# Reading the interface of a Vsr minibinder

How does a small protein grip a surface where aromatic rings sit beside both acidic and basic side chains? The rings offer nonpolar area to cover, but covering them can also strip water from the neighbouring charges. This is the problem posed by Vsr, a bacterial DNA mismatch endonuclease, to a helical binder of 93 residues. Every structure and binding verdict here is a prediction from a modelled interface, not a measurement.

Target: MRRHRGDIMSPEKRSYVMSRIRGKDTGPERAVSEALMSRGWEFETHAKDLPGRPDILFRTSMVAVFIDGDFWHGWRFPVWRDKLSEAWEAKIEANRQRDARNFRKLRRSGWTVIRLWEHQVLQDLHNCIARIESLLPSRRSRRRIPRE

Starting binder: MKYTKEERDKLIKEIKEELVKEGLMSAEEFDKHVDKMLSHAKSGNSKKTIDAADKLTAAIAEKMMDKVDPDGFKNTPFHSAGIKLAVAILKVQ

The two are predicted to dock like this:
């Protein structure tokens, strides 16, 4: 199991503004992974061998978790798509269609796919963790037996 | 995450100042976006508050088309600014 590495920061000015926006929180992906680790779960991050490269992966349980930004992945896109030029609208729509294809491929391969939107993680992390945990074995059965 | 009213107002002010400084949005246009978020939050409509955040982000993305490509926009602090504002507004203690 590994922690996700942070992104390489842009110029220092942009880095300062980003730190103010984040405030006392971590990014949504880090918040979810840290909460899962603190609860004793083991998982992979950024699994590159699977369609869509799930942000969090429970390989034994076959649960793939995507933590998606609302703008990039089009949360309720029909409501606000008219605010975009054709170029941006096409970009977001292509992302939505690619997501649907990737989720379908994963599900056909036996994966349970759960998507957590950025706003959902920021508003109610505990609910997001509960949703993930509802797809995993009970706490007793998830613990590793130490090697004798 | 929880926000005090002071923390929320500070976040609003800082994002406004940066967007205006970078020429990405006028102060008047920004205030209109935030007023919509505040109005929807007061009426208990968190979905419309998030929608308004996405509309703010869309407006920023349009202004940034001349400066960065889509992947470059994703690396700026602005791609998630609207959502963070909406959450701060919704979660004020």
């Amino acid at each position: 199991m590994r922690r996700h590495r942070g992104d390489i920061m842009s110029p220092e000015k942009r880095s300062y503004v980003m730190s103010r926006i984040r405030g006392k929180d971590t990014g949504p992906e880090r918040a979810v992974s840290e909460a899962l680790m603190s609860r004793g779960w083991e998982f992979e991050t950024h699994a590159k061998d699977l369609p869509g490269r799930p942000d969090i992966l429970f390989r034994t349980s076959m649960v793939a978790v995507f933590i998606d930004g609302d703008f990039w992945h089009g949360w309720r896109f029909p409501v606000w798509r008219d605010k975009l030029s054709e170029a941006w609208e096409a970009k977001i729509e292509a992302n939505r269609q690619r997501d649907a294809r990737n989720f379908r491929k994963l599900r056909r391969s036996g994966w349970t796919v759960i998507r957590l939107w950025e706003h959902q993680v920021l508003q109610d992390l505990h609910n997001c963790i509960a949703r993930i945990e509802s797809l995993l074995p009970s706490r007793r059965s998830r613990r590793r037996i130490p090697r004798e | 995450m929880k926000y005090t009213k002071e923390e929320r107002d500070k976040l609003i002010k800082e994002i406004k100042e940066e967007l205006v400084k970078e020429g990405l949005m006028s102060a008047e246009e920004f205030d209109k976006h935030v007023d919509k978020m505040l109005s929807h939050a007061k009426s208990g409509n968190s979905k419309k508050t998030i929608d308004a955040a996405d509309k703010l982000t869309a407006a920023i993305a349009e202004k940034m088309m001349d400066k960065v490509d889509p992947d470059g926009f994703k690396n700026t602090p602005f791609h998630s600014a609207g959502i963070k504002l909406a959450v701060a507004i919704l979660k004020v203690q």

Each variant is compared with its parent, the best design so far.

## Helix 3 and the target's aromatic patch

Q: How would you categorise A58I/I83K: affinity-enhancing, affinity-reducing or neutral?

A: Strongly affinity-reducing, by prediction. In the parent, A58 on helix 3 rests against target L84, while I83 on helix 5 meets target D70, E118 and H119. The variant cannot be placed reliably. Isoleucine may crowd its site, or lysine may be costly to bury even near acids, but the pair leaves this unresolved.

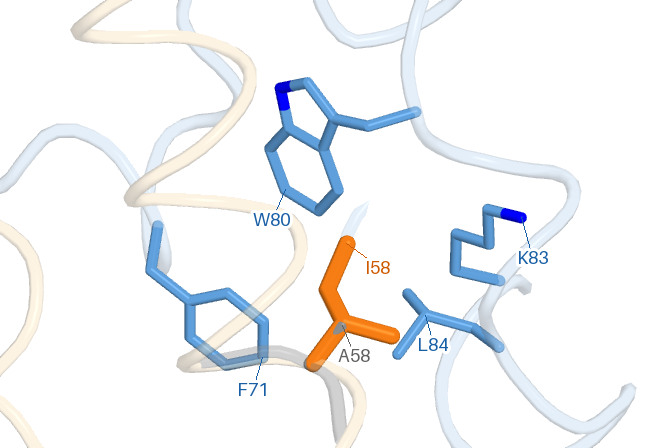
A58I is overlaid on the parent's pose, with the old side chain gray, the new one orange and target F71, W80, K83 and L84 blue. The close-ups each come from a single predicted structure, whose polar contacts are dashed; the text follows the consensus of the predictions, so the two can differ.

Q: Is A58E likely to make the binder stickier?

A: No, it is predicted to be far less sticky. Alanine's contact with target L84 gives way to an uncertain binding mode. Position 58 probably has little tolerance for a longer, charged side chain beside that leucine.

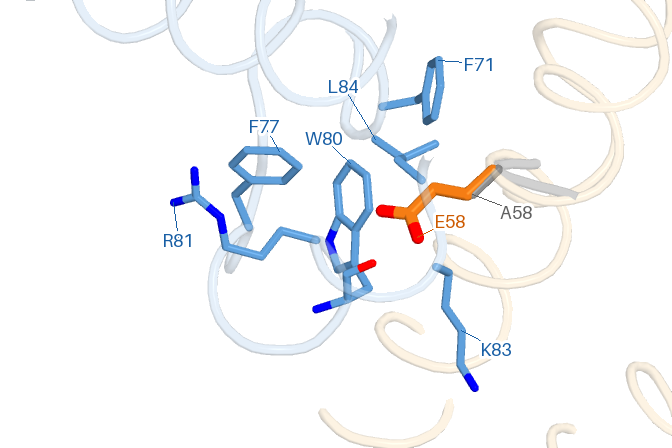
A58E is overlaid on the parent's pose near target F71, W80, K83 and L84.

Q: What's the binding verdict on A61M?

A: Unfavourable, with much weaker predicted binding. Binder A61, on helix 3, nestles against target F71 and W88 and makes a backbone hydrogen bond to W88. With methionine, no dependable arrangement emerges. The helix probably approaches these rings too closely to admit a long side chain.

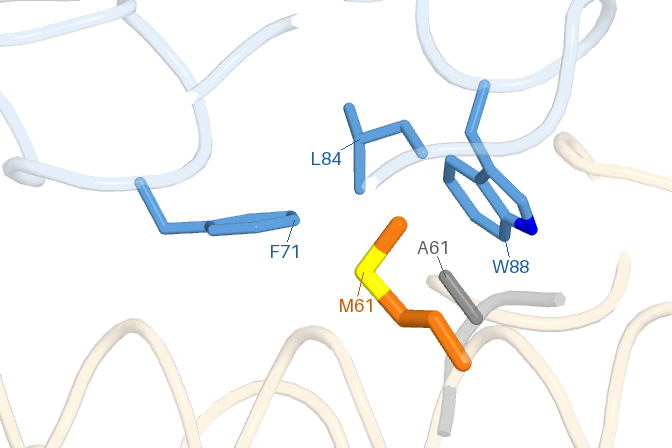
A61M is shown with target F71, L84 and W88.

Q: What is the expected binding outcome of K55E?

A: Improved binding is expected. On helix 3, the old lysine lies against target W80 and K83. Glutamate keeps only the K83 contact, and binder I50 gains contact with target W75. Removing a positive charge beside a target lysine plausibly helps, although no salt bridge appears. K55E is carried forward.

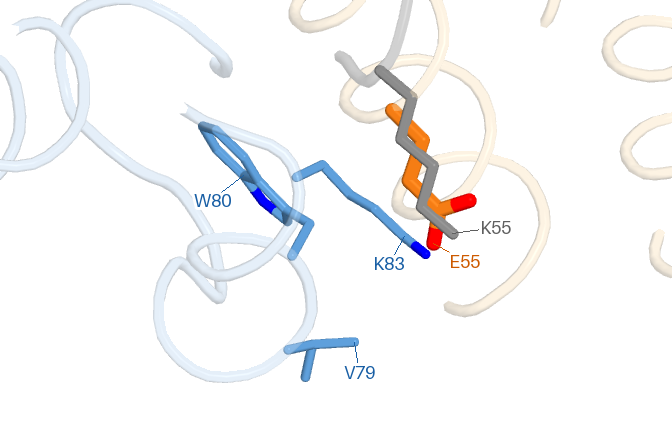
K55E is shown with target V79, W80 and K83.

Q: Is D54Y/E62F a help, a hindrance or neither?

A: A large predicted hindrance. Both positions are on helix 3: D54 hydrogen-bonds to target W80 near target D70, while E62 touches target L84 and hydrogen-bonds to the side chain and backbone of target S85. The variant finds no convincing fit. Lost hydrogen bonds or added bulk could be responsible, at either position.

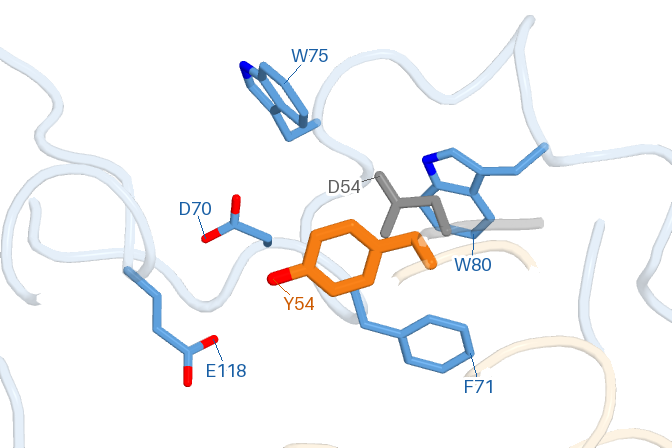
D54Y is shown with target D70, F71, W75, W80 and E118.

## Helices 1 and 5

Q: What verdict would you give E18K/V87K?

A: Unfavourable; computed binding falls steeply. The parent's E18, on helix 1, forms a salt bridge with target R20, and its V87, on helix 5, sits against target H119, L122 and Q123. The variant's placement is uncertain. One lysine might repel the arginine and the other spoil the packing, but neither is tested alone.

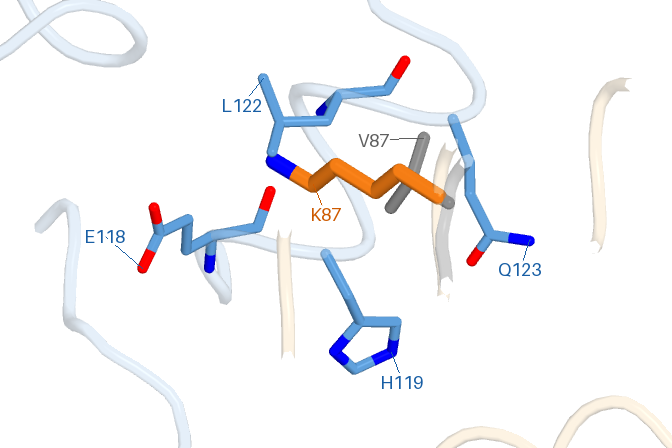
V87K is overlaid on the parent's pose near target E118, H119, L122 and Q123.

Q: Is K10E/S80H affinity-enhancing, affinity-reducing or neutral?

A: Affinity-enhancing, as modelled. On helix 5, S80 only grazes target E118, whereas histidine reaches it with a hydrogen bond. Position 10, on helix 1, makes no lasting contact before or after. The binder also shifts, so its P77 gains contact with target M18 and its K91 loses packing against target Q123. The hydrogen bond is an attractive explanation, but K10E may contribute. Both substitutions join K55E in the parent.

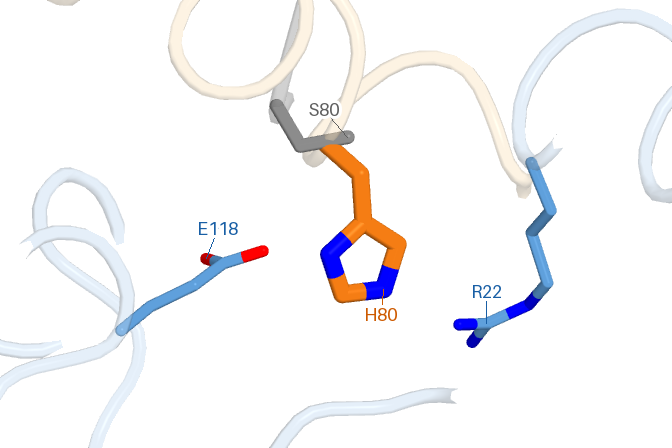
S80H is shown with target R22 and E118.

## The loop after helix 3

Q: Is V68Y likely to make the binder stickier?

A: No, the prediction is less sticky. The loop's valine touches target I8, while tyrosine finds no stable partner. A larger side chain does not automatically make more contact.

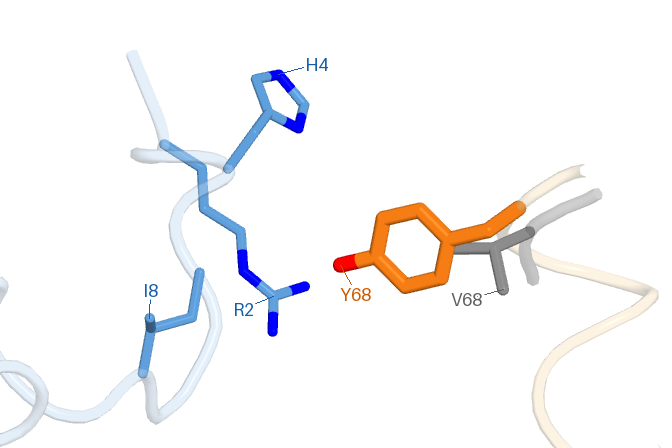
V68Y is shown with target R2, H4 and I8.

Q: What's the binding verdict on V68D?

A: Indifferent, with no real predicted change, so the parent stays. Aspartate also gives up target I8. In addition, binder E22 loses its salt bridge to target K13, and binder P70 its contact with target W88. Losing I8 therefore seems insufficient to explain the tyrosine result, and the contacts leave the difference unexplained.

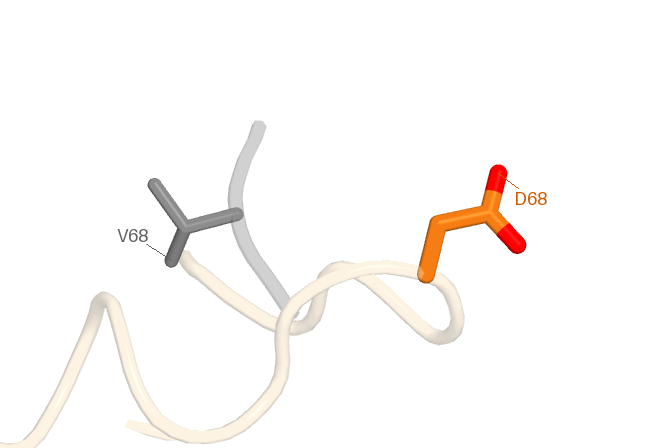
V68D is shown with the parent overlaid on the new pose and no target residue near enough to draw.

## Glutamates along helices 1 and 3

Q: What binding outcome do you expect from E14Y?

A: Diminished binding is predicted. On helix 1, glutamate lies against target R20, whereas tyrosine meets target M18 and I21. The binder shifts, its E22 loses the salt bridge to target K13, and its P77 leaves target V17 and M18. The new packing apparently fails to repay these losses.

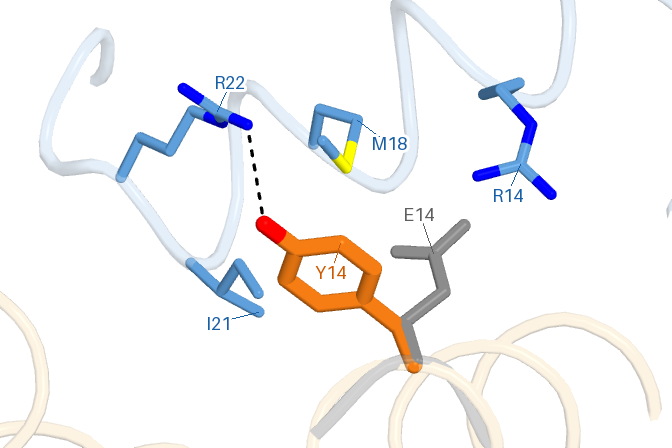
E14Y is shown near target R14, M18, I21 and R22, with the parent overlaid on the new pose.

Q: Would you call E62K a help, a hindrance or neither?

A: A severe hindrance to predicted binding. Glutamate's packing against target L84 and hydrogen bonds to target S85 disappear, and lysine merely brushes target K83 and W88, although binder A58 gains contact with that K83. Lysine cannot accept hydrogen bonds as a carboxylate does, which suggests that the link to the target's serine matters.

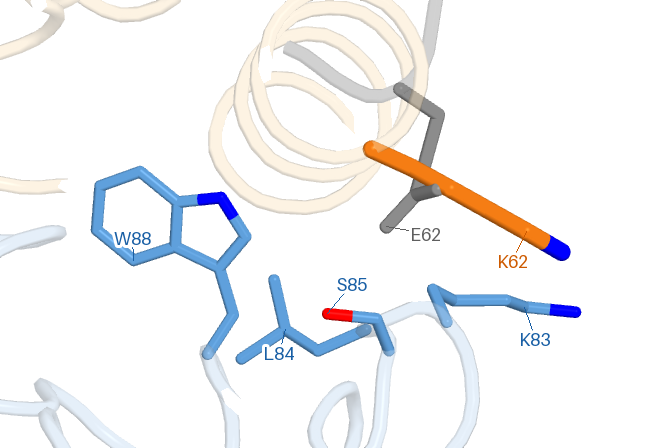
E62K is shown with target K83, L84, S85 and W88.

Q: What verdict would you give E17D/L90Y?

A: Unfavourable; modelled binding drops sharply. On helix 1, the shorter aspartate loses E17's salt bridge to target R20, and the bridge from binder E22 to target K13 also goes. Position 90, on helix 5, only skims target Q123 with either residue. Shorter reach may matter, but the tyrosine cannot be cleared of blame.

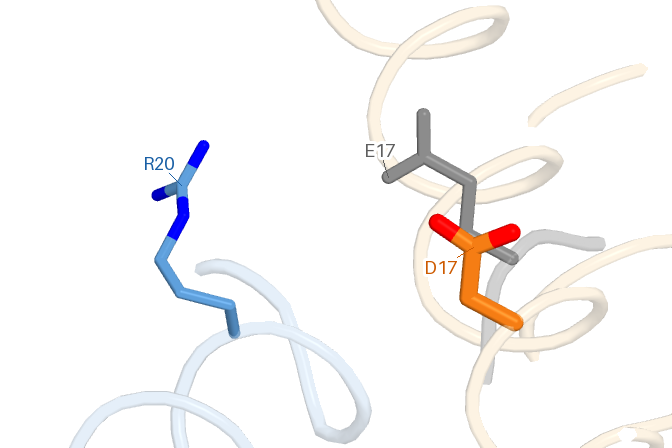
E17D is shown with target R20.

## Around target D70 and F71

Q: How would you categorise D54L: affinity-enhancing, affinity-reducing or neutral?

A: Affinity-enhancing, by prediction. Aspartate hydrogen-bonds to target W80 but holds a negative charge near target D70. Leucine gives up that bond and fits against target D70, F71, W75 and W80, while binder H79 gains contact with F71. Less repulsion and better cover for the rings probably outweigh the lost bond. D54L is carried forward.

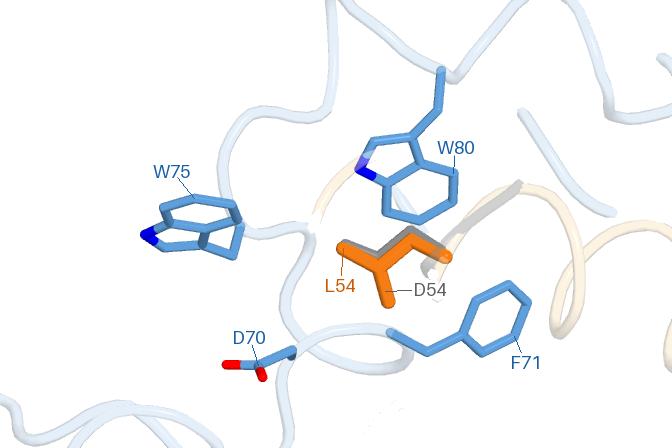
D54L is shown with target D70, F71, W75 and W80.

Q: Is L11F/L54R likely to make the binder stickier?

A: No, far less sticky in the prediction. Arginine forms a salt bridge with target D70 and a hydrogen bond to the backbone of target W75, but it abandons target F71 and approaches the positive target R76. On helix 1, phenylalanine reaches target R20 and I21, where L11 has no persistent contact.

Elsewhere, binder I15 gains target I21 and binder D71 pairs with target K91, while binder D51, H79 and V87 lose target V79, F71 and Q123, respectively. Charge may be costly among these rings, although arginine's effect is not isolated. New salt bridges evidently do not guarantee improvement.

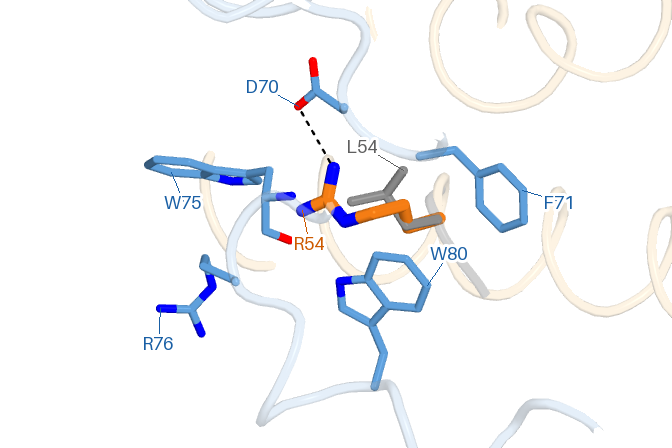
L54R is shown with target D70, F71, W75, R76 and W80.

Q: What's the binding verdict on H79V?

A: Indifferent, with predicted binding about the same. Histidine and valine both lean against target F71 from helix 5, so this contact does not seem to require a ring. The parent keeps H79.

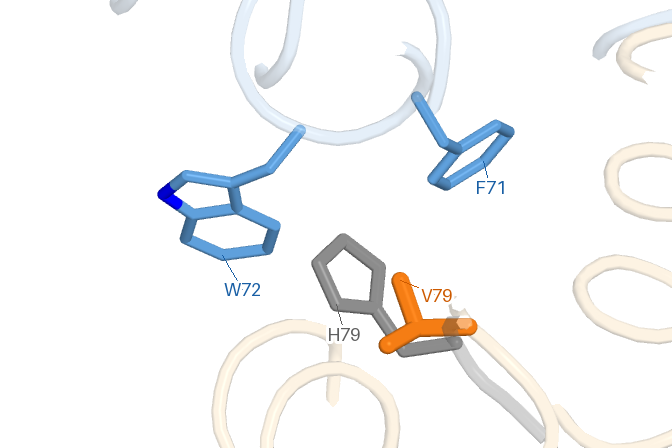
H79V is shown with target F71 and W72.

## The whole interface

The best design carries K10E/D54L/K55E/S80H and is predicted to bind far better than the starting binder.

Final binder: MKYTKEERDELIKEIKEELVKEGLMSAEEFDKHVDKMLSHAKSGNSKKTIDAALELTAAIAEKMMDKVDPDGFKNTPFHHAGIKLAVAILKVQ

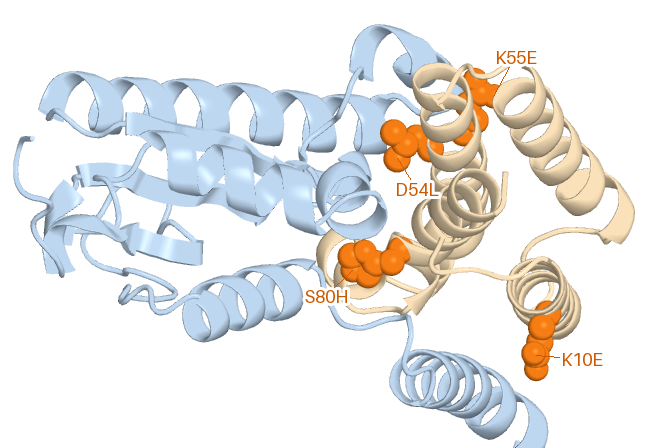
The final complex shows the target in pale blue, the binder in pale orange and the side chains changed from the start as orange spheres.

What does Vsr want from a binder? In the model, helix 3 lies across the target's aromatic patch, supported by binder P70, F73 and K74 on helix 4. On helix 5, I83 and V87 cover the region around target H119.

The predictions favour small alanines at binder positions 58 and 61, a nonpolar leucine at 54, and glutamates at 55, beside target K83, and at 62, bonded to target S85. Histidine at binder position 80 reaches target E118, though its benefit is seen only alongside K10E. Binder position 79 accepts histidine or valine.

The predictions disfavour enlarging those alanines, reversing the charge at binder position 62, and placing tyrosine at 14 or 68. Less certainly, because the evidence comes from paired substitutions, they also disfavour positive charges at binder positions 54, 83 and 87.